Antibody substitutions against a bacterial polymerase beta nucleotidyltransferase domain-containing protein

Target sequence: MRALKRETILEEVKRIVLSYLQDIDATVYLFGSWARGRERATSDIDVAVAYSVPLPKGTLSRIRMALEESNIPYRVEVVDLTHSDEVFRQKVKQEGIIWKG

Starting antibody Fv: VH: EVQLQESGPSLVKPSQTLSLTCSVTGDSISDFIWSWIRKFPGNKLEYMGYIEVLGSTYYHPSLKSRISITRDTSKNQYYLQLNSVTTEDTATYYCARLSSGYWGQGTSVTVSS VL: DIVLTQSPATLSVTPGDSVSLSCRASQSVYQYLHWYQQKSHESPRLLIKYASKLASGIPSRFSGSGSGTDFTLSINSVETEDFGMYFCQQNWELLYTFGGGTKLEIK

A model of the two together, with the target as the first chain:
């Protein structure tokens, strides 16, 4: 049951996140324990968003609010990768799973 | 290929409720944000509102007291309801997925006695 | 509300002319300005997205430029099929807005 739900949970997170970015020049990654397949029951789902032009006003806040209002049984952390340090940014780019390029 | 098609009455009496349907094929409506826009005589476009992936809505402030946007994901349709119409609501109504530039063909609605 | 002001209101030209249409935003919308064409009895057609990116299937005679508050749609060598209404639209803020339009008509 939980193993079958993993893919369903990630698809739902992806669906919600990408609905706010469909017309935006941004890259989206899944990273962290869920990307590595090492998630525990308490693990946050980690999503990173990278962009070269500022996102439309309130985009990340709307994504976070939608994820909080969803039926997803995990906390989803949405990280602004563009304003992260370079070392972290490169690690996510190298190790993350691309959801939107 | 994504297609949107508006349907509903072409004539509505003042004080009545305008109800329109947008039928979508080619993509699931639960995956995107969907809008209603209208074009008045004189070629003025007004953004009316949208429905989000989880069903939450946003409405133009001037319409907030009269407008309702809803959906039925099992029919892949979303709806516009505009209450207490007046002749000033006469317009061509469009459903759209603005992010992708997909628009329906538009439906002309006249509000008249 | 972000007000988009388009000028001129009407532009009369002969096929073959090159033209520029202006859209000015009341505050910065960065690159989140899009251009639509609407011919009589048709739905709007997306021409340019993100200020300068040509939409799929749009002829290369169309181009867009600008950022922030001042935007231009250019048509190099207008063809007879290009006459109609042109609208700019912003999606920087939640309340999406349209410009008042420019009518491109035959001289």
């Amino acid at each position: 049951m939980r193993a079958l739900k993993r893919e369903t949970i990630l698809e739902e997170v992806k669906r919600i996140v990408l609905s706010y970015l469909q017309d935006i020049d941004a890259t989206v990654y899944l990273f962290g324990s869920w990307a590595r397949g090492r998630e525990r029951a308490t693990s946050d789902i980690d999503v990173a968003v990278a962009y070269s032009v500022p996102l439309p006003k309130g985009t990340l806040s709307r994504i976070r609010m939608a994820l909080e209002e969803s039926n997803i049984p995990y906390r989803v952390e949405v990280v602004d990768l563009t304003h992260s340090d370079e070392v972290f940014r490169q690690k996510v780019k190298q190790e993350g799973i691309i959801w939107k390029g | 290929e994504v297609q949107l098609q508006e349907s509903g009455p072409s004539l509505v009496k003042p004080s009545q409720t305008l109800s329109l349907t947008c039928s979508v094929t080619g993509d699931s409506i639960s995956d995107f944000i969907w809008s209603w826009i209208r074009k008045f005589p004189g070629n003025k476009l007004e953004y009316m509102g949208y429905i989000e992936v989880l069903g939450s809505t946003y409405y133009h402030p001037s319409l907030k007291s009269r407008i309702s946007i809803t959906r039925d994901t099992s029919k892949n349709q979303y709806y516009l309801q505009l209450n207490s119409v007046t002749t000033e609501d006469t317009a061509t109504y469009y459903c759209a997925r603005l992010s992708s530039g997909y628009w329906g063909q538009g439906t002309s609605v006249t509000v008249s006695s | 509300d972000i007000v988009l002001t388009q000028s001129p209101a009407t532009l009369s030209v002969t096929p073959g002319d090159s033209v520029s249409l202006s859209c000015r935003a009341s505050q910065s919308v960065y690159q989140y300005l899009h251009w639509y064409q609407q011919k009589s009895h048709e739905s709007p057609r997306l021409l340019i997205k993100y200020a300068s990116k040509l939409a799929s299937g749009i002829p290369s005679r169309f181009s867009g430029s600008g950022s922030g508050t001042d935007f231009t749609l250019s048509i190099n060598s207008v063809e007879t099929e290009d006459f109609g209404m042109y609208f700019c639209q912003q999606n920087w803020e939640l309340l999406y807005t349209f410009g008042g339009g420019t009518k491109l008509e035959i001289k």

The site combines helical target residues (R15, I16, S19, Y20, R62, A66, E69) with loop residues (Q22 to I24, V53 to K57, S70). At the start, the heavy chain (HC) mainly covers the helical part and Q22, while the light chain (LC) meets D23, I24, the V53 to K57 loop and R62. Antibody residues carry HC or LC and are numbered sequentially along each chain; residues without a prefix belong to the target.

Every structure and every verdict on binding here comes from prediction, with nothing measured. Each variant is built on, and compared with, the best design so far, called the incumbent.

1. Q: LC E93, in CDR-L3, lies against target K57 and forms a salt bridge with it. What happens when LC E93D shortens the side chain but keeps the charge? A: The substitution is predicted to be neutral, and the starting design remains the incumbent. The aspartate keeps the salt bridge but gives up the packing, and HC I33 loses its contact with Y20. The charge pair seems to matter more here than the length of the side chain.

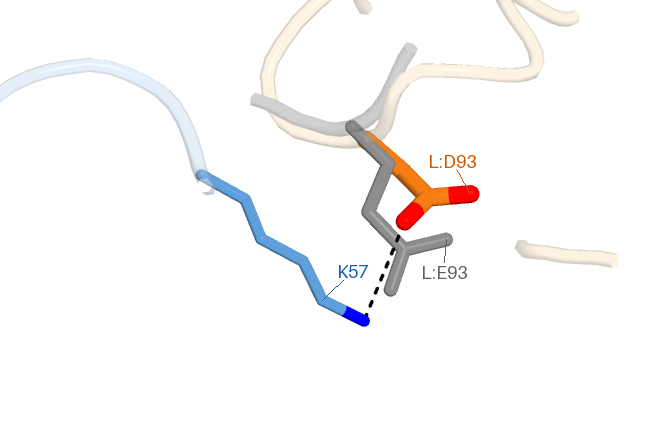
LC E93D beside target K57, with the old side chain in gray, the new one in orange and the target in blue. Dashes in these pictures mark polar contacts in a single prediction; only those that persist from model to model count as bonds in the text.

2. Q: In CDR-H2, HC Y50 only grazes R62, while HC L54 rests on I16, A66 and S70. How does HC Y50H/L54V fare? A: This pair is predicted to be beneficial and becomes the incumbent. The histidine is still at the fringe of R62, and the valine keeps I16 and A66 while releasing S70. HC V53 now reaches I16, and LC K49 meets D23. A more compact hydrophobic side chain may let the loop settle closer, though the gain cannot be assigned to either substitution alone.

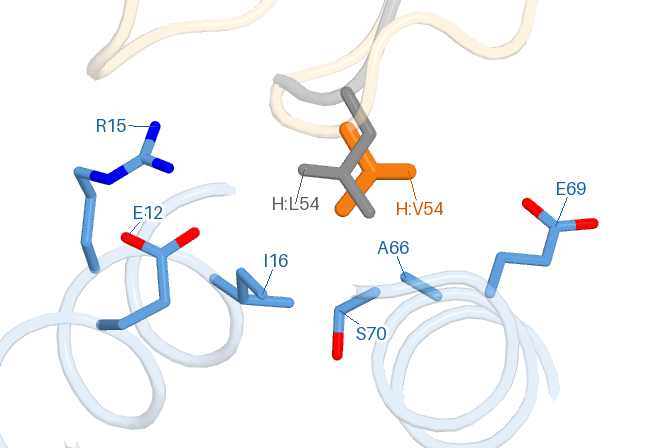
HC L54V among target residues including I16, A66 and S70.

3. Q: HC D31, in CDR-H1, makes a salt bridge with R15 and a backbone hydrogen bond to Q22. LC Y32, in CDR-L1, lies along P54, L55 and P56 and hydrogen bonds to the P54 backbone. What follows from HC D31R/LC Y32F? A: The prediction is strongly deleterious, and the variant is dropped. No reliable pose emerges, so there are no new contacts to read. Arginine would bring a positive charge up to R15, and phenylalanine lacks the hydroxyl for the hydrogen bond to P54. Either could be responsible.

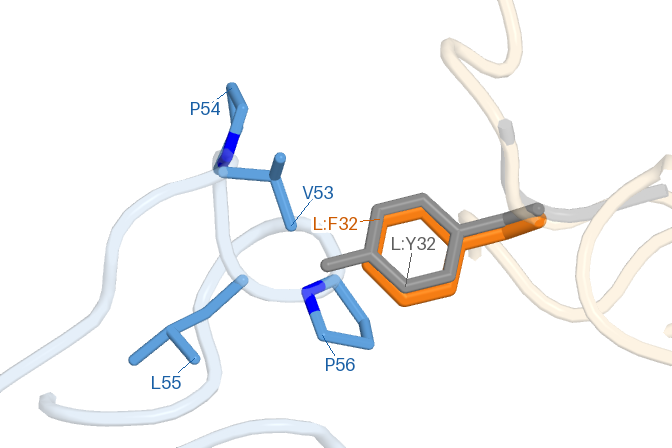
LC Y32F beside target V53, P54, L55 and P56.

4. Q: HC V53 sits against R15, I16 and S19, and HC V54 against I16 and A66. What does enlarging both, with HC V53Y/V54M, do? A: It is predicted to be strongly deleterious, so both valines stay. The tyrosine keeps the old contacts and adds a hydrogen bond to R15, while the methionine trades A66 for S70. However, HC S30 and HC D31 lose their backbone hydrogen bond and packing, respectively, with R15, and LC K49 leaves D23. The added bulk probably displaces neighboring residues, costing more than the new hydrogen bond returns.

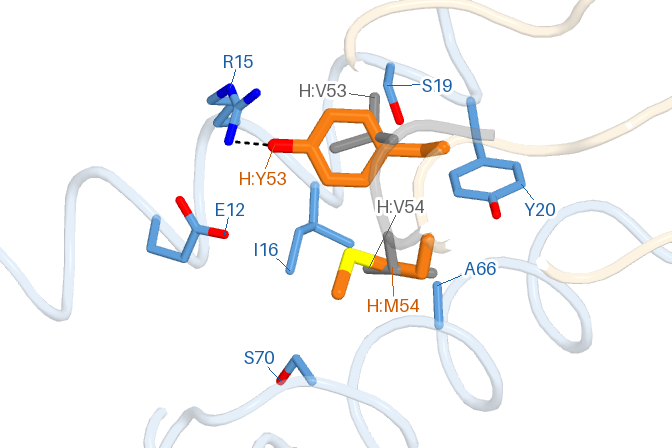
HC V53Y/V54M with target residues including R15, I16, S19, A66 and S70.

5. Q: LC Y32 holds the P54 to P56 stretch, and LC L94, in CDR-L3, leans on R62. What is the effect of LC Y32F/L94S? A: This combination is predicted to be strongly deleterious and is set aside. Once more, the complex cannot be placed with confidence. The substitution shared with variant 3 is LC Y32F, which casts suspicion on the missing hydroxyl, although the serine may also contribute.

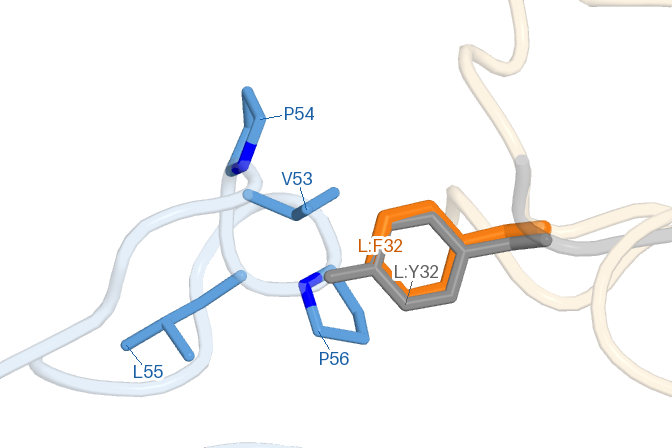
LC Y32F next to the target loop from V53 to P56.

6. Q: HC F32, in CDR-H1, rests against Q22. Does the smaller, more polar ring of HC F32H change anything? A: The predicted effect is neutral, and the incumbent stands. Histidine replaces the packing with a hydrogen bond to Q22, while HC D31 stops packing against R15. A glutamine can accept either kind of partner, and the gains and losses appear to cancel.

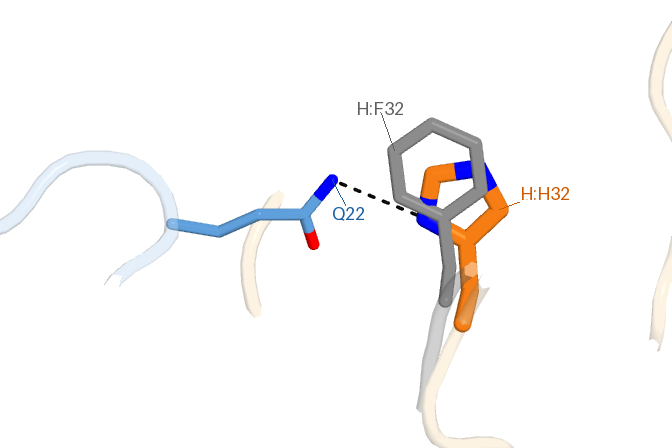
HC F32H beside target Q22.

7. Q: HC I33, in CDR-H1, contacts the ring of Y20, and LC E93 pairs with K57. Where does HC I33V/LC E93N lead? A: To a variant that is predicted to be strongly deleterious and is not kept. The valine loses Y20 and merely brushes S19 and Q22, and the asparagine finds no lasting partner. The contacts of HC V53 with I16 and LC K49 with D23 also disappear. Since aspartate is tolerated at LC 93, the lost charge is a plausible cause, but so is the lost hydrophobic contact.

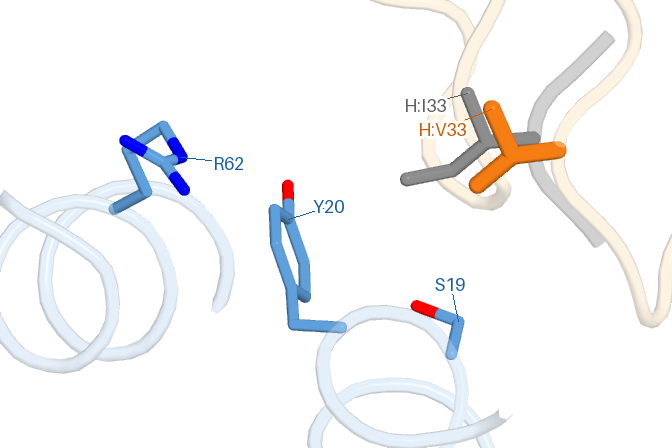
HC I33V near target S19, Y20 and R62.

8. Q: HC I33 and HC E52 both lie against Y20, and the glutamate, in CDR-H2, also hydrogen bonds to it and forms a salt bridge with R62. What comes of HC I33F/E52A? A: Together they are predicted to be neutral, leaving the incumbent unchanged. Phenylalanine covers S19 as well as Y20, whereas alanine hardly reaches Y20 and cannot make the polar bonds. Packing on R15, I16 and D23 also thins. The larger ring may compensate for the missing glutamate, but neither substitution is tested alone.

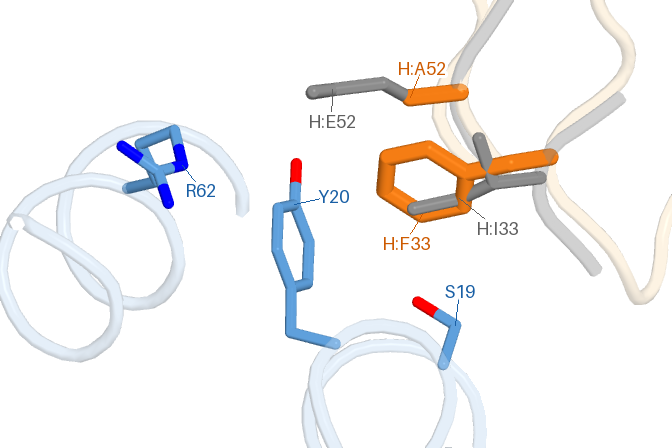
HC I33F/E52A with target S19, Y20 and R62.

9. Q: HC S99, in CDR-H3, touches Q22 and hydrogen bonds to it. What if HC S99D puts a negative charge there? A: Aspartate is predicted to be beneficial, and this variant takes over as the incumbent. In the model, the new residue loses the serine's hold on Q22 and only skims D23, itself an acid. The benefit belongs to this single substitution, yet its contacts do not explain it.

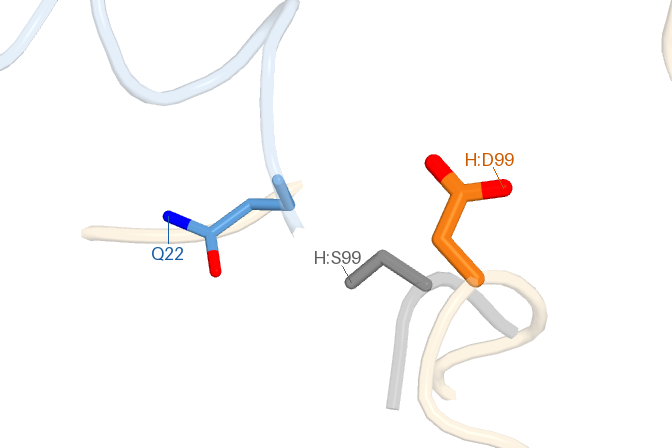
HC S99D near target Q22.

10. Q: HC S30, in CDR-H1, makes a backbone hydrogen bond to R15. LC W92, in CDR-L3, spans P54 to K57 and shares a backbone-to-backbone hydrogen bond with K57. How does HC S30N/LC W92M compare? A: The pair is predicted to be neutral and is not carried forward. Both hydrogen bonds survive, and methionine still covers P56 and K57, though no longer P54 or L55. Backbone bonds can outlast a change of side chain, which may explain the tolerance.

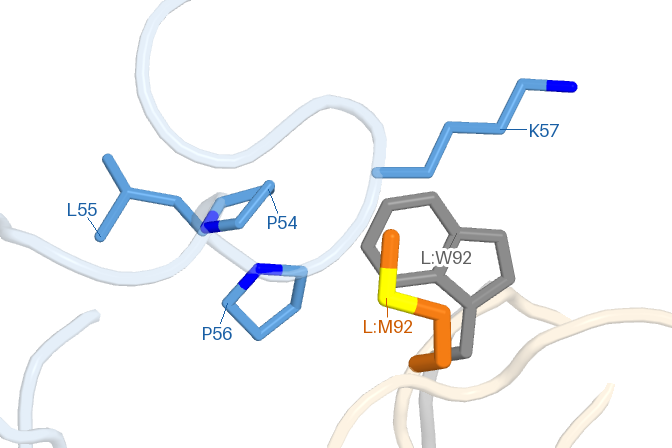
LC W92M along target P54, L55, P56 and K57.

11. Q: In the incumbent, LC L94 makes only glancing contact with R62. What does an opposite charge, introduced by LC L94E, achieve? A: It is predicted to be neutral, so leucine stays. The glutamate does lie against R62 and form a salt bridge. The cost of taking water away from the charged groups may offset their attraction, so a new ion pair need not be a net gain.

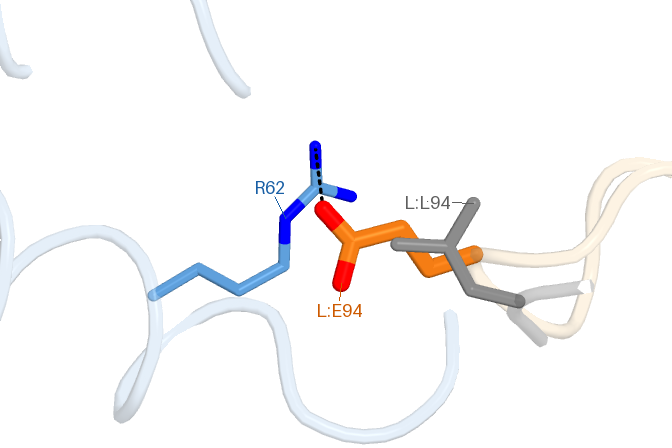
LC L94E beside target R62.

12. Q: HC S30 bonds to R15 through the backbone, and LC Y32 provides both a ring and a hydrogen bond at P54. What happens with HC S30T/LC Y32K? A: A strongly deleterious effect is predicted, and the incumbent is retained. The model settles on no trustworthy binding arrangement. Lysine lacks the flat ring that suits a proline-rich surface, and HC 30 has already tolerated asparagine. Every replacement of LC Y32 has now unsettled the pose, which points to the tyrosine, although each came with a second substitution.

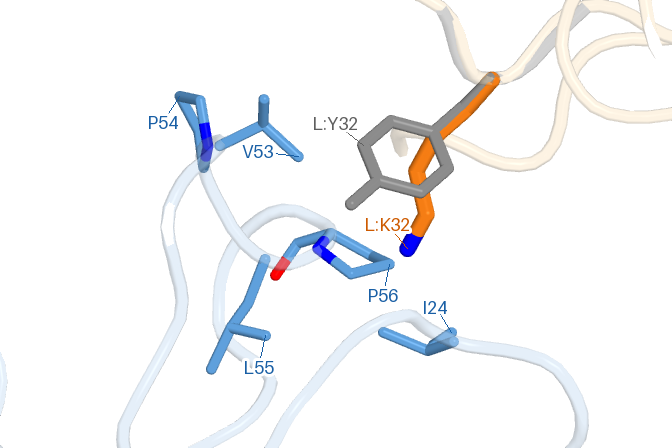
LC Y32K, with the variant laid onto the earlier design's pose, beside target I24 and V53 to P56.

13. Q: HC V54 sits on I16 and A66. What does trimming it further, with HC V54A, do? A: Alanine is predicted to be strongly deleterious, and valine is kept. The lone methyl group scarcely reaches either target residue, and the salt bridge between LC K49 and D23 is lost too. This hydrophobic patch apparently needs filling. With the leucine and methionine variants in mind, valine looks like a good size, though only alanine is tested in isolation.

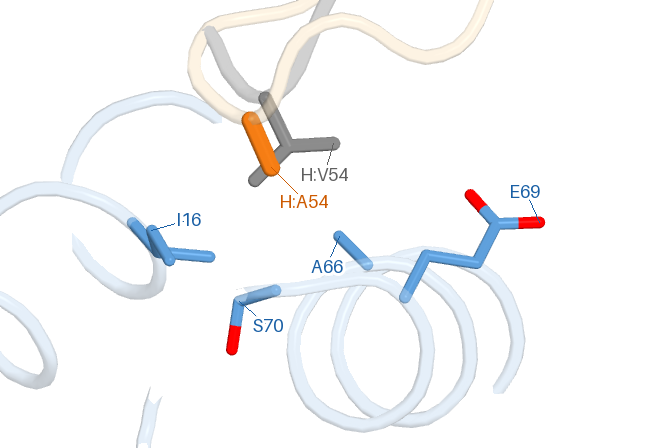
HC V54A facing target I16, A66, E69 and S70.

14. Q: HC D31 lies against R15 in a salt bridge, and LC Y96, in CDR-L3, hydrogen bonds to R62. How do the conservative substitutions HC D31E/LC Y96F fare? A: They are predicted to be deleterious and are not adopted. Glutamate still touches R15 but no longer forms the salt bridge, and phenylalanine has no stable contact with the target. Each removes a polar link to an arginine, so either may carry the cost. Keeping a charge does not guarantee keeping its geometry.

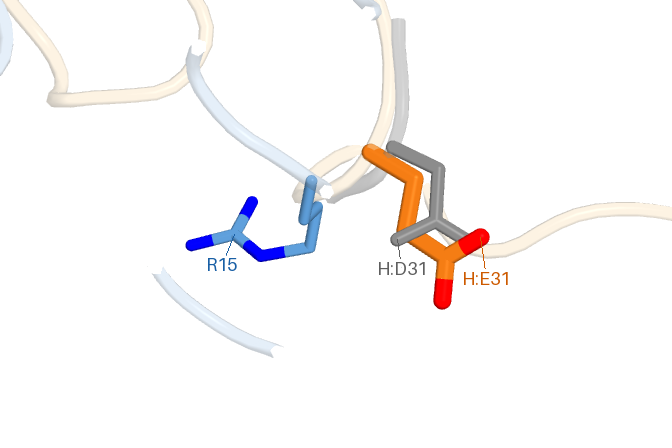
HC D31E beside target R15.

15. Q: What if HC D31G, on its own, removes the side chain that pairs with R15? A: This substitution is predicted to be deleterious, and aspartate remains. Glycine only grazes R15 and S19, and a new hydrogen bond from LC Y50 to the Q22 backbone does not make up the difference. The lost salt bridge is the likely cause, consistent with the arginine and glutamate variants, though added loop flexibility could contribute.

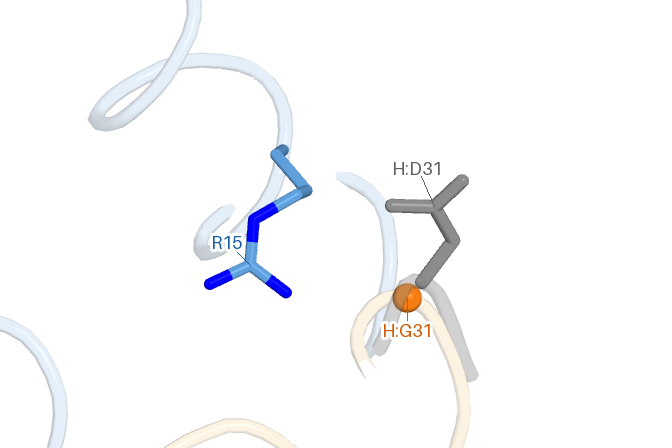
HC D31G near target R15.

16. Q: LC Y50, in CDR-L2, rests on D23 and hydrogen bonds to its backbone, while LC N91, in CDR-L3, only brushes P56. What is the result of LC Y50H/N91Q? A: The pair is predicted to be beneficial and becomes the incumbent. Histidine preserves both interactions with D23, glutamine remains at the edge of P56, and HC D99 now packs against Q22. The smaller ring may allow a closer fit around Q22 and D23, but the contacts change little and the two effects cannot be separated.

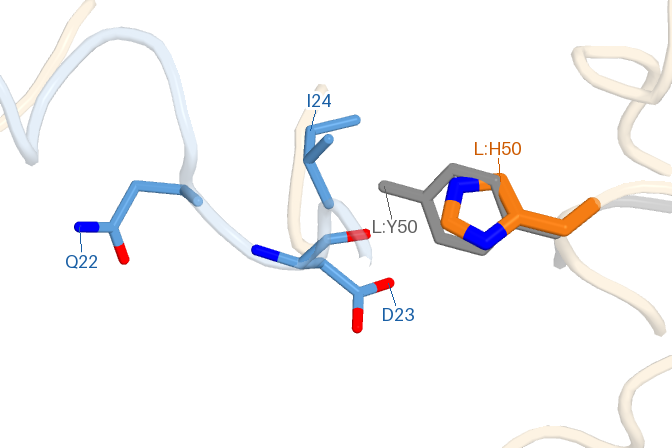
LC Y50H beside target Q22, D23 and I24.

The best design overall is variant 16, carrying HC Y50H/L54V/S99D and LC Y50H/N91Q. It is predicted to bind far better than the starting antibody, and its interface is modelled with confidence.

Final sequence: VH: EVQLQESGPSLVKPSQTLSLTCSVTGDSISDFIWSWIRKFPGNKLEYMGHIEVVGSTYYHPSLKSRISITRDTSKNQYYLQLNSVTTEDTATYYCARLDSGYWGQGTSVTVSS VL: DIVLTQSPATLSVTPGDSVSLSCRASQSVYQYLHWYQQKSHESPRLLIKHASKLASGIPSRFSGSGSGTDFTLSINSVETEDFGMYFCQQQWELLYTFGGGTKLEIK

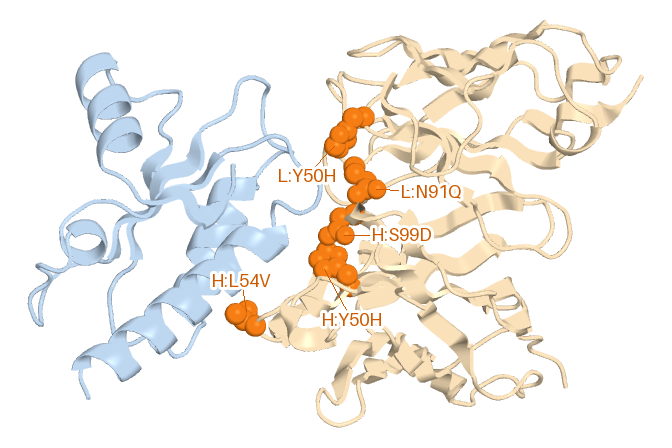
The final complex, with the target in pale blue, the antibody in pale orange and the side chains that differ from the start as orange spheres.

What does this target want from a binder? On the helical side, the predictions favor aspartate at HC 31 for R15, compact hydrophobic residues at HC 53 and HC 54 over I16, S19 and A66, and a hydrophobic side chain at HC 33 large enough to reach Y20. On the loop side, they favor tyrosine at LC 32 for P54 to P56, the backbone hydrogen bond from LC 92 to K57, and an acid at LC 93 beside that lysine. Around Q22 and D23, the best model has aspartate at HC 99, histidine at LC 50 and a salt bridge from the framework residue LC K49. HC 30, HC 32, LC 92 and LC 94 each accept at least one alternative.

The predictions argue most directly against shrinking HC 54 to alanine or removing the HC 31 side chain. From paired substitutions, and so with less certainty, they also argue against replacing LC Y32, enlarging HC 53 and HC 54 together, shortening HC I33, neutralizing LC 93 or removing the LC Y96 hydroxyl that reaches R62.